# Designing an antibody against an ANR family regulator

The target is an ANR family transcriptional regulator from Xenorhabdus: MTNEQYFNFANKAILHEKGEQYIQAALFWGKAADCAMHYKNRNWAIYRKEHNEIRNTLHIRHEDECKKTANRKTAVVLKAHIDRSK

The starting antibody Fv, numbered sequentially along each chain, is: VH: QVHLVQSGAEVKEPGSSVTVSCKASGGTLITYTISWVRQAPGQGLEWMGGILPALRRTTSAQRFQGRVTFTADESTTTVYMDLSSLRSDDTAVYYCARDPNDLLKGKPRSPNNLFDSWGQGTLVTVSS VL: EIVMTQSPATLSLSSGERATLSCRASRSVDTALAWYQQKPGQAPRLLIYDASTLATGFSARFAGSGSGTEFTLTISSLQSEDSAIYYCQQGVKRTPITFGQGTKVEIK

Modelled complex:
């Protein structure tokens, strides 16, 4: 586990972000966090992991809330956050 | 500029449960990590756990696992802490606190855990 | 668990004096260290984050320093409104958040 391994996983995560593959990006940020030798890099990688998890999850939750017609308020709120993420 | 407003003080009997609410005004809680921190009279600060509502993800400090539950209502921008099996040493002021980072942003203000907005606190007294 | 230890427990100084508060971590937290000010009957207020970054709304009389396991909060010219309890807090992710036990600053 070295700084080189950290940056190798971080770079893979960045490539997946560019491809809008947010689950894969989050997985590679997780691997980067596991390899981090310094807490600054570890905390950064964990932040990026959670960021990509949210980017992926908001769309799934919005679709689910739209199917539940009784939860239109929540669907509107989630859509606003999706729009903010772009 | 977010303001966190908590529910009012409570007096509880041993063995009962309490729910403390924390509502955001002037902002959101959905994409932020919200923590709960308590302070017994004359004592320091103790982190209890927290919630990231957008991911429906919770974390509880080990000493509260099995007794504390964190939930959120995204439509009202409110989070809740439920603490069960109350005992006299649970008498404390309970705070909600928001991490400054909106996780929708690609770059944090700080990648470290911290709390820039705090609720006013809720005194929970567990009578003997 | 990362244990945070503050010293002294109480610091009694005259107005205008320099106050120095110490915070020690049981293992390195790099610069993941915050300081909070708490006045009686109030919620804590973020004062310093990332070891040395001053939060909005505080005077430059407050300065934080340190990295790793040893951290210092300095108040360069103590004012009466600085009378409070000061807590340090480590912010390492994937570990339980922990606070120091606090240092009470009093004006003589």
């Amino acid at each position: 586990m070295t700084n080189e391994q950290y940056f190798n996983f971080a770079n893979k995560a960045i490539l997946h972000e560019k491809g809008e593959q947010y689950i894969q990006a989050a997985l590679f940020w997780g691997k980067a966090a596991d390899c981090a030798m310094h807490y600054k890099n570890r905390n950064w990688a964990i932040y990026r992991k959670e960021h990509n998890e949210i980017r992926n999850t908001l769309h799934i939750r919005h679709e689910d809330e739209c199917k539940k017609t009784a939860n239109r308020k929540t669907a509107v709120v989630l859509k606003a956050h999706i729009d903010r993420s772009k | 500029q977010v303001h966190l407003v908590q529910s009012g003080a409570e007096v509880k009997e041993p063995g009962s449960s309490v729910t403390v609410s924390c509502k955001a005004s002037g902002g959101t809680l959905i994409t932020y990590t919200i923590s709960w921190v308590r302070q017994a009279p004359g004592q320091g600060l103790e982190w209890m756990g927290g919630i990231l509502p957008a991911l429906r993800r919770t974390t509880s400090a080990q000493r509260f696992q099995g007794r504390v539950t964190f939930t959120a209502d995204e439509s009202t921008t409110t989070v809740y802490m439920d603490l069960s099996s109350l005992r006299s040493d649970d008498t404390a002021v309970y705070y909600c606190a928001r991490d400054p980072n909106d996780l929708l942003k690609g770059k944090p203000r700080s990648p470290n855990n911290l709390f820039d907005s705090w609720g006013q606190g809720t005194l929970v007294t567990v009578s003997s | 668990e990362i244990v945070m230890t503050q010293s002294p427990a109480t610091l009694s100084l005259s107005s205008g004096e320099r106050a120095t508060l110490s915070c020690r971590a049981s293992r390195s937290v790099d610069t993941a260290l915050a300081w909070y000010q708490q006045k009686p009957g109030q919620a804590p207020r973020l004062l310093i984050y990332d070891a040395s970054t001053l939060a909005t709304g505080f005077s430059a009389r407050f300065a934080g320093s340190g990295s790793g396991t040893e951290f210092t909060l300095t108040i360069s010219s103590l004012q009466s409104e600085d009378s409070a309890i000061y807590y340090c807090q480590q912010g390492v992710k994937r570990t339980p958040i922990t606070f120091g036990q606090g240092t009470k600053v009093e004006i003589k």

All structures and outcomes here are a model's predictions, unverified by experiment.

## 1. What do heavy-chain R56G and light-chain D30E, A55Q and T95S do?

The candidate ranks about level with the starting parent, which stays. In CDR-H2, Gly56 gives up a salt bridge to target Glu65 but also removes a positive charge near target Arg61, effects that may cancel. In CDR-L1, Glu30 keeps a hydrogen bond to target Tyr39's backbone and loses the one to Lys40. Neither light-chain Gln55 nor Ser95 engages the target.

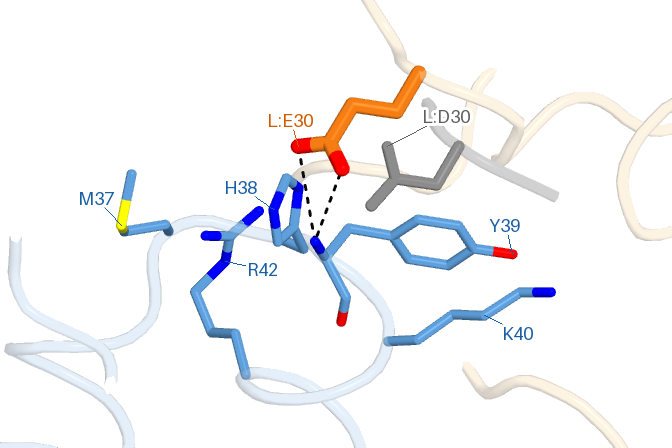
Light-chain D30E near target His38, Tyr39 and Lys40, with the old side chain gray, the new one orange and target residues blue. Here and below, any dashes link polar atoms that lie close in one sampled model; the text goes by what most predictions agree on, which may be fewer bonds.

## 2. How do heavy-chain R56G, L103Y and L104E fare with light-chain K93Y?

They rank far worse. In CDR-H3, Leu104 lies against target Ile54, Leu58, His81, Arg84 and Ser85, whereas Glu104 finds no lasting partner, perhaps because charge suits this partly greasy patch poorly. Neighboring Tyr103 loses leucine's backbone hydrogen bond to target His51. Light-chain Tyr93 bonds to target Glu50, but the antibody shifts position.

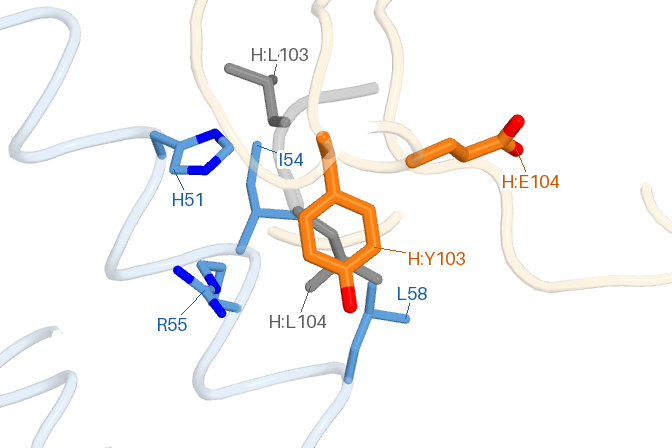
Heavy-chain L103Y and L104E near target His51, Ile54 and Leu58, with the parent overlaid on the new pose.

## 3. What follows from heavy-chain I30T, L52F, L55F and P108Y?

The modelled interface deteriorates sharply, and the antibody cannot be placed reliably. In the parent, Leu52 and Leu55 of CDR-H2 rest on target Ile54, while Pro108 of CDR-H3 meets target Trp44 and Tyr47. Three added aromatic rings may crowd these spots, though no single mutation can be blamed.

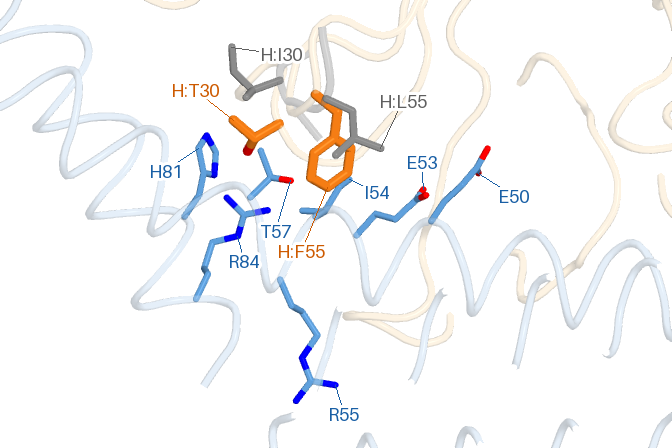
Heavy-chain L55F and I30T, overlaid on the parent's pose, with target Glu53, Ile54 and His81.

## 4. Where do heavy-chain T28H and K105I lead, alongside light-chain V92T and R94F?

The candidate is inferior by the score. In CDR-L3, Phe94 trades a salt bridge with target Asp34 for packing against Tyr39, Arg42 and Asn43, and Thr92 leaves target Tyr39. Heavy-chain Ile105 lacks the parent's backbone hydrogen bonds to target Tyr47 and His51. The pose moves, and the new packing apparently cannot repay these losses.

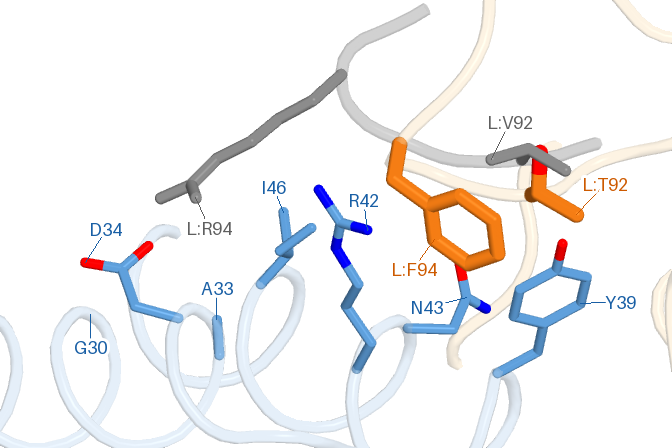
Light-chain R94F and V92T near target Asp34, Tyr39, Arg42 and Asn43.

## 5. How does CDR-H3 respond to heavy-chain D102N, L104Y, G106N and N112K?

These mutations are predicted to diminish binding greatly, leaving no dependable pose. Asn102 removes the charge that pairs with target Arg84, and Lys112 replaces a hydrogen-bond partner of target Asn43. Glycine permits unusual backbone angles, so replacing Gly106, whose backbone bonds to target Arg48, might also reshape the loop.

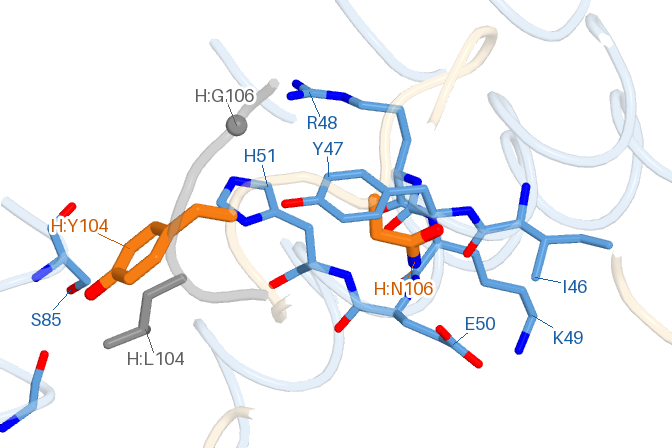
Heavy-chain L104Y and G106N, overlaid on the parent's pose, with target Tyr47, Arg48 and His51.

## 6. What happens with heavy-chain R57E, K105L and G106F?

The candidate ranks far below the parent, and its placement is uncertain. Arg57 in CDR-H2 forms a salt bridge with target Glu53, so reversing its charge could turn attraction into repulsion. The other mutations put greasy side chains where the CDR-H3 backbone bonds to target Tyr47, Arg48 and His51.

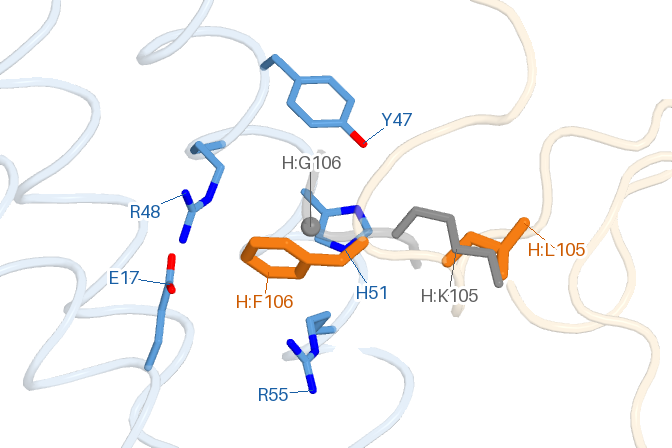
Heavy-chain G106F and K105L near target Tyr47, Arg48 and His51.

## 7. What comes of heavy-chain P53F, L55P, K107S and N112D?

Predicted binding falls steeply, with no trustworthy pose to inspect. Moving a proline within CDR-H2 may bend the loop, and it removes the leucine covering target Glu53, Ile54 and Thr57. In CDR-H3, Ser107 is probably too short to replace lysine against target Trp44.

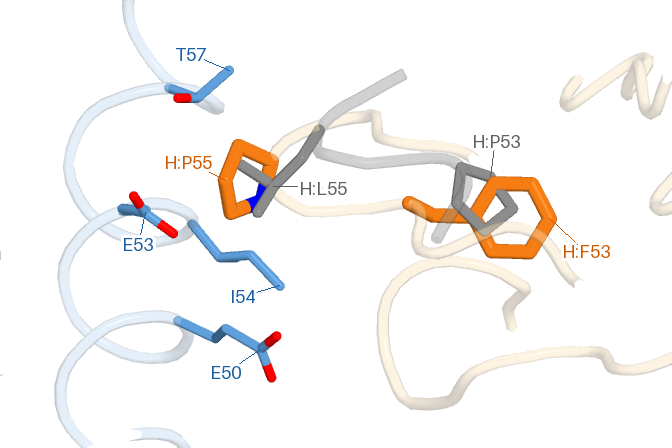
Heavy-chain L55P and P53F, overlaid on the parent's pose, with target Glu53, Ile54 and Thr57.

## 8. How does heavy-chain P53L combine with light-chain D30P and T31D?

The candidate ranks better and becomes the parent, carrying all three mutations forward. In CDR-L1, Pro30 exchanges hydrogen bonds to the target backbone for packing on target Tyr39, which Asp31 also grazes. Proline often sits well against aromatic rings. Heavy-chain Asn112 gains a hydrogen bond to the same tyrosine.

Heavy-chain Leu53 loses the backbone bond to target Arg61, and CDR-H1 lets go of target His81 and Arg84, suggesting those contacts are dispensable.

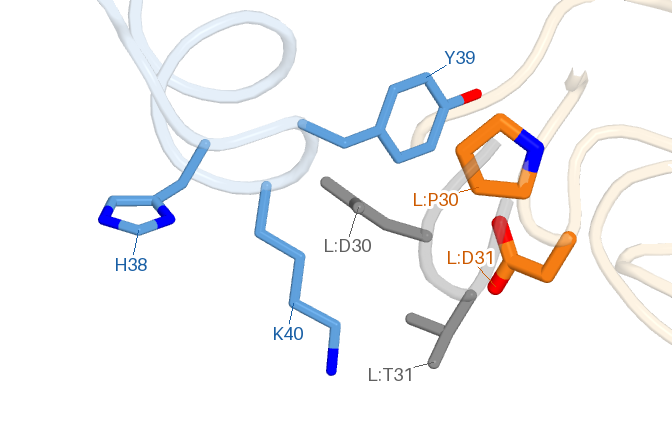
Light-chain D30P and T31D beside target His38, Tyr39 and Lys40.

## 9. What is the effect of heavy-chain K107L and P108L with light-chain V92Y?

The result is far inferior by the score, and the model settles on no clear pose. The parent's Lys107 and Pro108 both lie against target Trp44, with Pro108 also meeting Tyr47. Leucines offer hydrophobic surface but may lose the loop shape that proline imposes. Light-chain Tyr92 also adds bulk where valine skims target Tyr39 and Arg42.

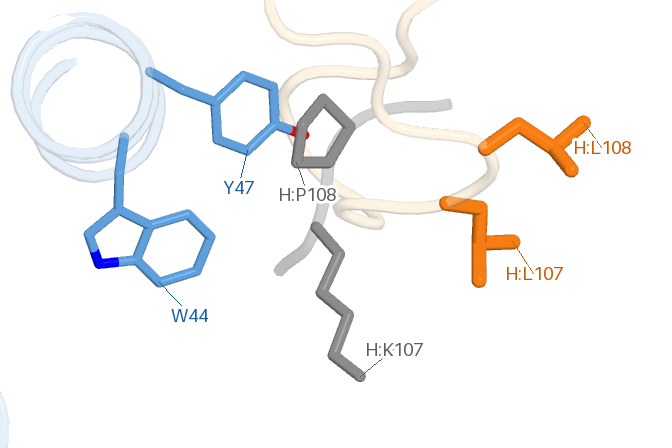
Heavy-chain P108L and K107L, overlaid on the parent's pose, with target Trp44 and Tyr47.

## 10. How do heavy-chain R57K, D102F and K107N compare with the parent?

They rank much worse, without a credible pose. Lys57 preserves the charge suited to target Glu53, though with less reach. Asp102 and Lys107 both bond to target Tyr47 through backbone atoms, and new side chains could disturb those bonds by changing how CDR-H3 folds.

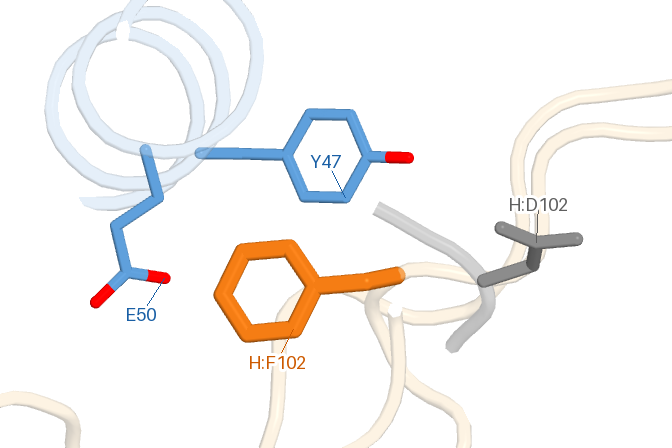
Heavy-chain D102F, overlaid on the parent's pose, with target Tyr47 and Glu50.

## 11. What do heavy-chain N101R, L103Y and G106P bring with light-chain K93Y?

The modelled interface deteriorates markedly. Both new tyrosines hydrogen-bond to target Glu50, heavy-chain Arg101 leans on target Tyr47, and Pro106 keeps the backbone bond to target Arg48. However, heavy-chain Pro108, Pro111 and Asn112 lose their respective contacts with target Trp44, Asn43 and Tyr39. Those may matter more than the gains.

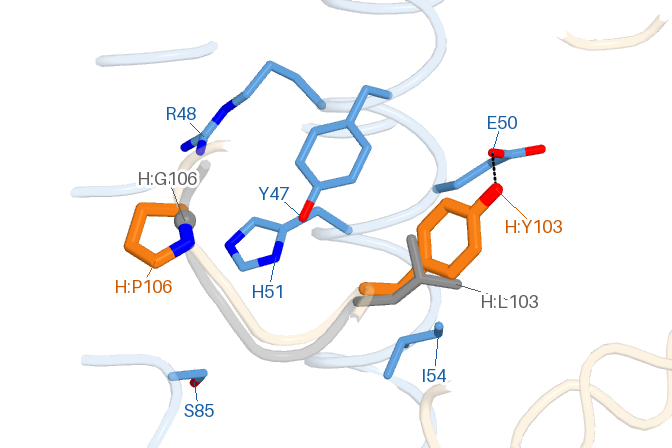
Heavy-chain L103Y and G106P near target Arg48, Glu50 and His51, with the parent overlaid on the new pose.

## 12. Where do heavy-chain L103I, K105S and G106R land with light-chain P30D?

They land far behind the parent by the score. The backbone bonds at all three CDR-H3 positions survive, but Ile103 exchanges packing on target Tyr47 and Glu50 for Ile54, and Arg106 brings a like charge near target Arg55. Light-chain Asp30 regains its original hydrogen bonds at the expense of proline's packing on target Tyr39. Both repulsion and lost aromatic contacts could contribute.

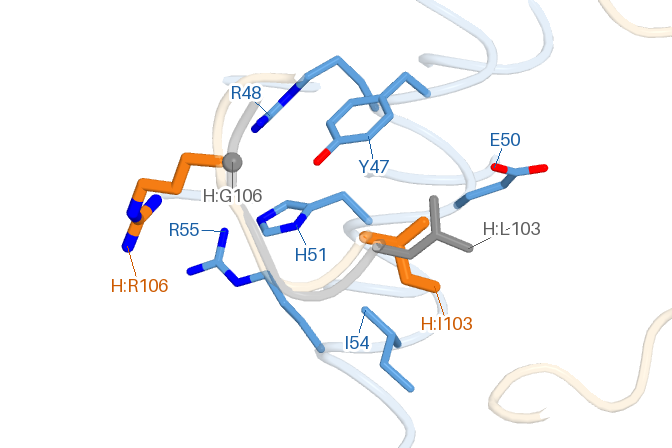
Heavy-chain L103I and G106R near target Tyr47, Glu50, Ile54 and Arg55.

## 13. What changes with heavy-chain A54P, P108A and P111L?

The candidate ranks worse. Pro54 in CDR-H2 settles against target Ile54, and Leu111 spreads across target Asn43, Trp44 and Tyr47. Ala108, though, loses both aromatic partners, and the backbone bonds from heavy-chain Asp102 and Lys105 disappear. The two original prolines may help hold CDR-H3 in register.

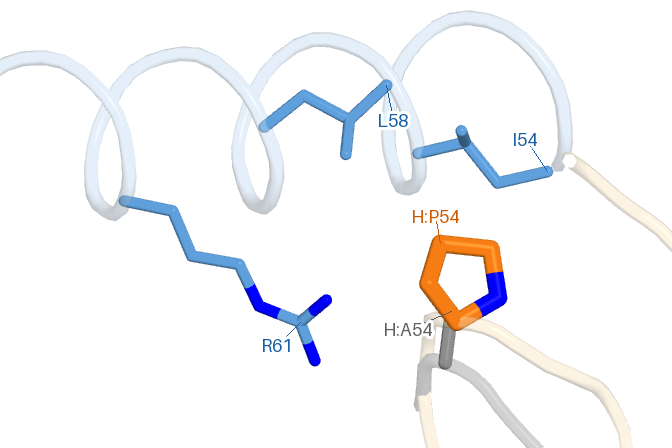
Heavy-chain A54P near target Ile54, Leu58 and Arg61.

## 14. How do heavy-chain D102N, L104W, K107Q and N112D play out?

Together they are predicted to diminish binding substantially. Trp104 meets target His51 instead of Leu58, Asn102 trades its bond to target Tyr47 for contact with Ile54, and Gln107 disengages. Unmutated heavy-chain Leu103 loses its hold on target Tyr47, Glu50 and His51. An extra hydrogen bond from Asp112 to target Asn43 seems small compensation.

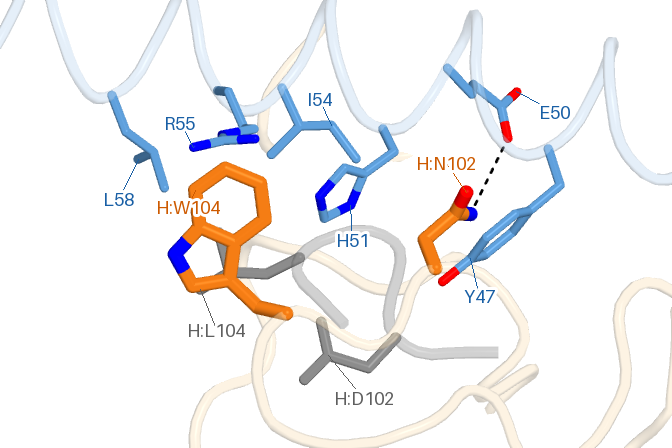
Heavy-chain L104W and D102N near target Tyr47, His51 and Ile54.

## 15. What results from heavy-chain L52I, L104A and G106P with light-chain A32G?

The modelled interface improves, and all four mutations pass into the new parent. Heavy-chain Ile52 and Ala104 touch the target only lightly, as does light-chain Gly32. Pro106 preserves the backbone bond to target Arg48 and may stiffen CDR-H3, although its presence in candidate 11 shows that it guarantees nothing. Light-chain Val92 and Lys93 gain packing on target Tyr39 and Asn43, respectively. Smaller side chains might let the loops seat better, but the contacts do not single out a cause.

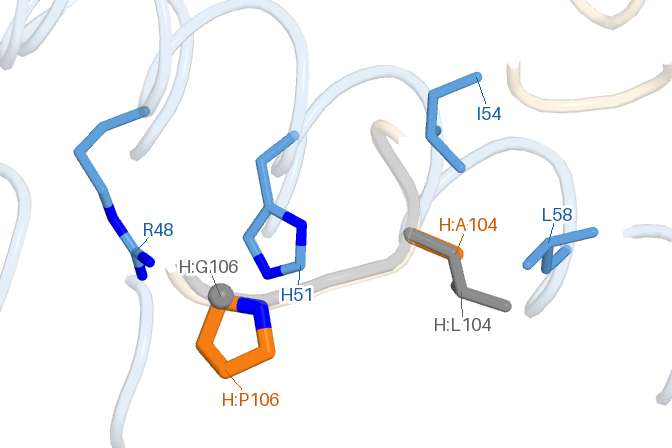
Heavy-chain G106P and L104A near target Arg48, His51, Ile54 and Leu58.

## 16. What do heavy-chain N101L and P106R do with light-chain D31Y?

The candidate ranks far worse. Heavy-chain Leu101 packs against target Tyr47 and Ile54, and light-chain Tyr31 reaches target Lys40. But the antibody shifts, Arg106 lacks proline's bond to target Arg48, and heavy-chain Asp102 and Lys105 lose their backbone bonds to target Tyr47. As in candidate 12, arginine may be ill suited to this positively charged neighborhood.

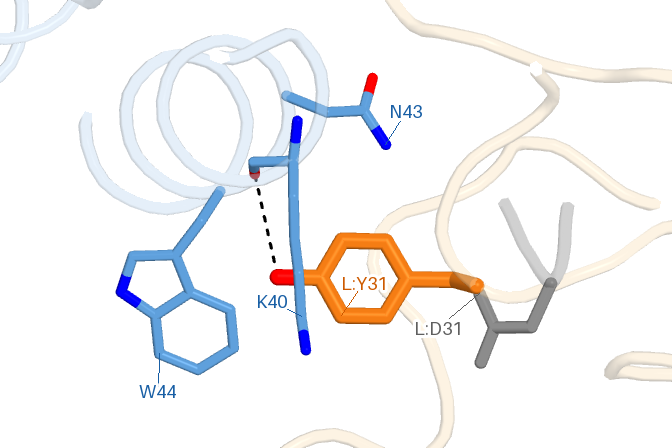
Light-chain D31Y near target Lys40, Asn43 and Trp44, with the parent overlaid on the new pose.

## What does this target want from a binder?

Candidate 15 is the best overall, ranking far above the start with a confidently predicted interface. It carries heavy-chain L52I, P53L, L104A and G106P, plus light-chain D30P, T31D and A32G.

Its sequence is: VH: QVHLVQSGAEVKEPGSSVTVSCKASGGTLITYTISWVRQAPGQGLEWMGGIILALRRTTSAQRFQGRVTFTADESTTTVYMDLSSLRSDDTAVYYCARDPNDLAKPKPRSPNNLFDSWGQGTLVTVSS VL: EIVMTQSPATLSLSSGERATLSCRASRSVPDGLAWYQQKPGQAPRLLIYDASTLATGFSARFAGSGSGTEFTLTISSLQSEDSAIYYCQQGVKRTPITFGQGTKVEIK

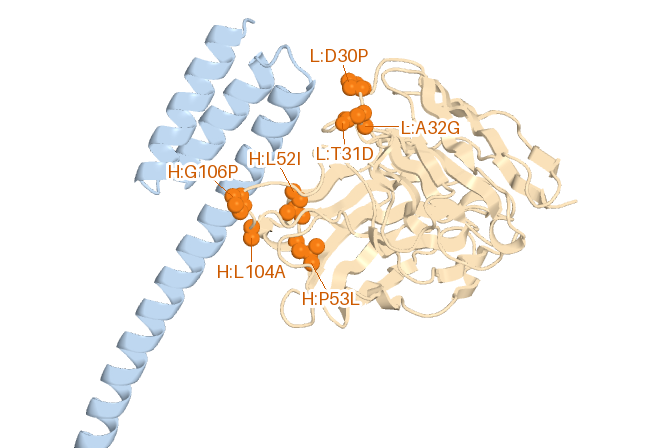
The final complex, with the target pale blue, the antibody pale orange and side chains differing from the start as orange spheres.

The predictions favor a CDR-H3 whose backbone bonds to the helical target surface at Asn43, Tyr47, Arg48 and His51. On the heavy chain, that goes with keeping Asp102 and Lys105, leucine at 103 against target Tyr47, Glu50 and Ile54, and Lys107 and Pro108 against target Trp44. Small alanine suits 104, and proline suits 106 and 111. In CDR-H2, hydrophobic Leu55 covers target Ile54 and positive Arg57 pairs with target Glu53, while framework Glu74 pairs with target Arg61.

At target Tyr39, the predictions favor compact nonpolar partners, light-chain Pro30 and Val92, plus a hydrogen bond from heavy-chain Asn112. The long side chains of light-chain Lys93 and Arg94 lie against target Ile46.

The predictions disfavor added aromatic bulk in CDR-H3, arginine at heavy-chain 106, replacing heavy-chain Lys107 or Pro108, and new contacts bought at the cost of the backbone bonds. Because every candidate combines mutations, these preferences remain inferences from patterns.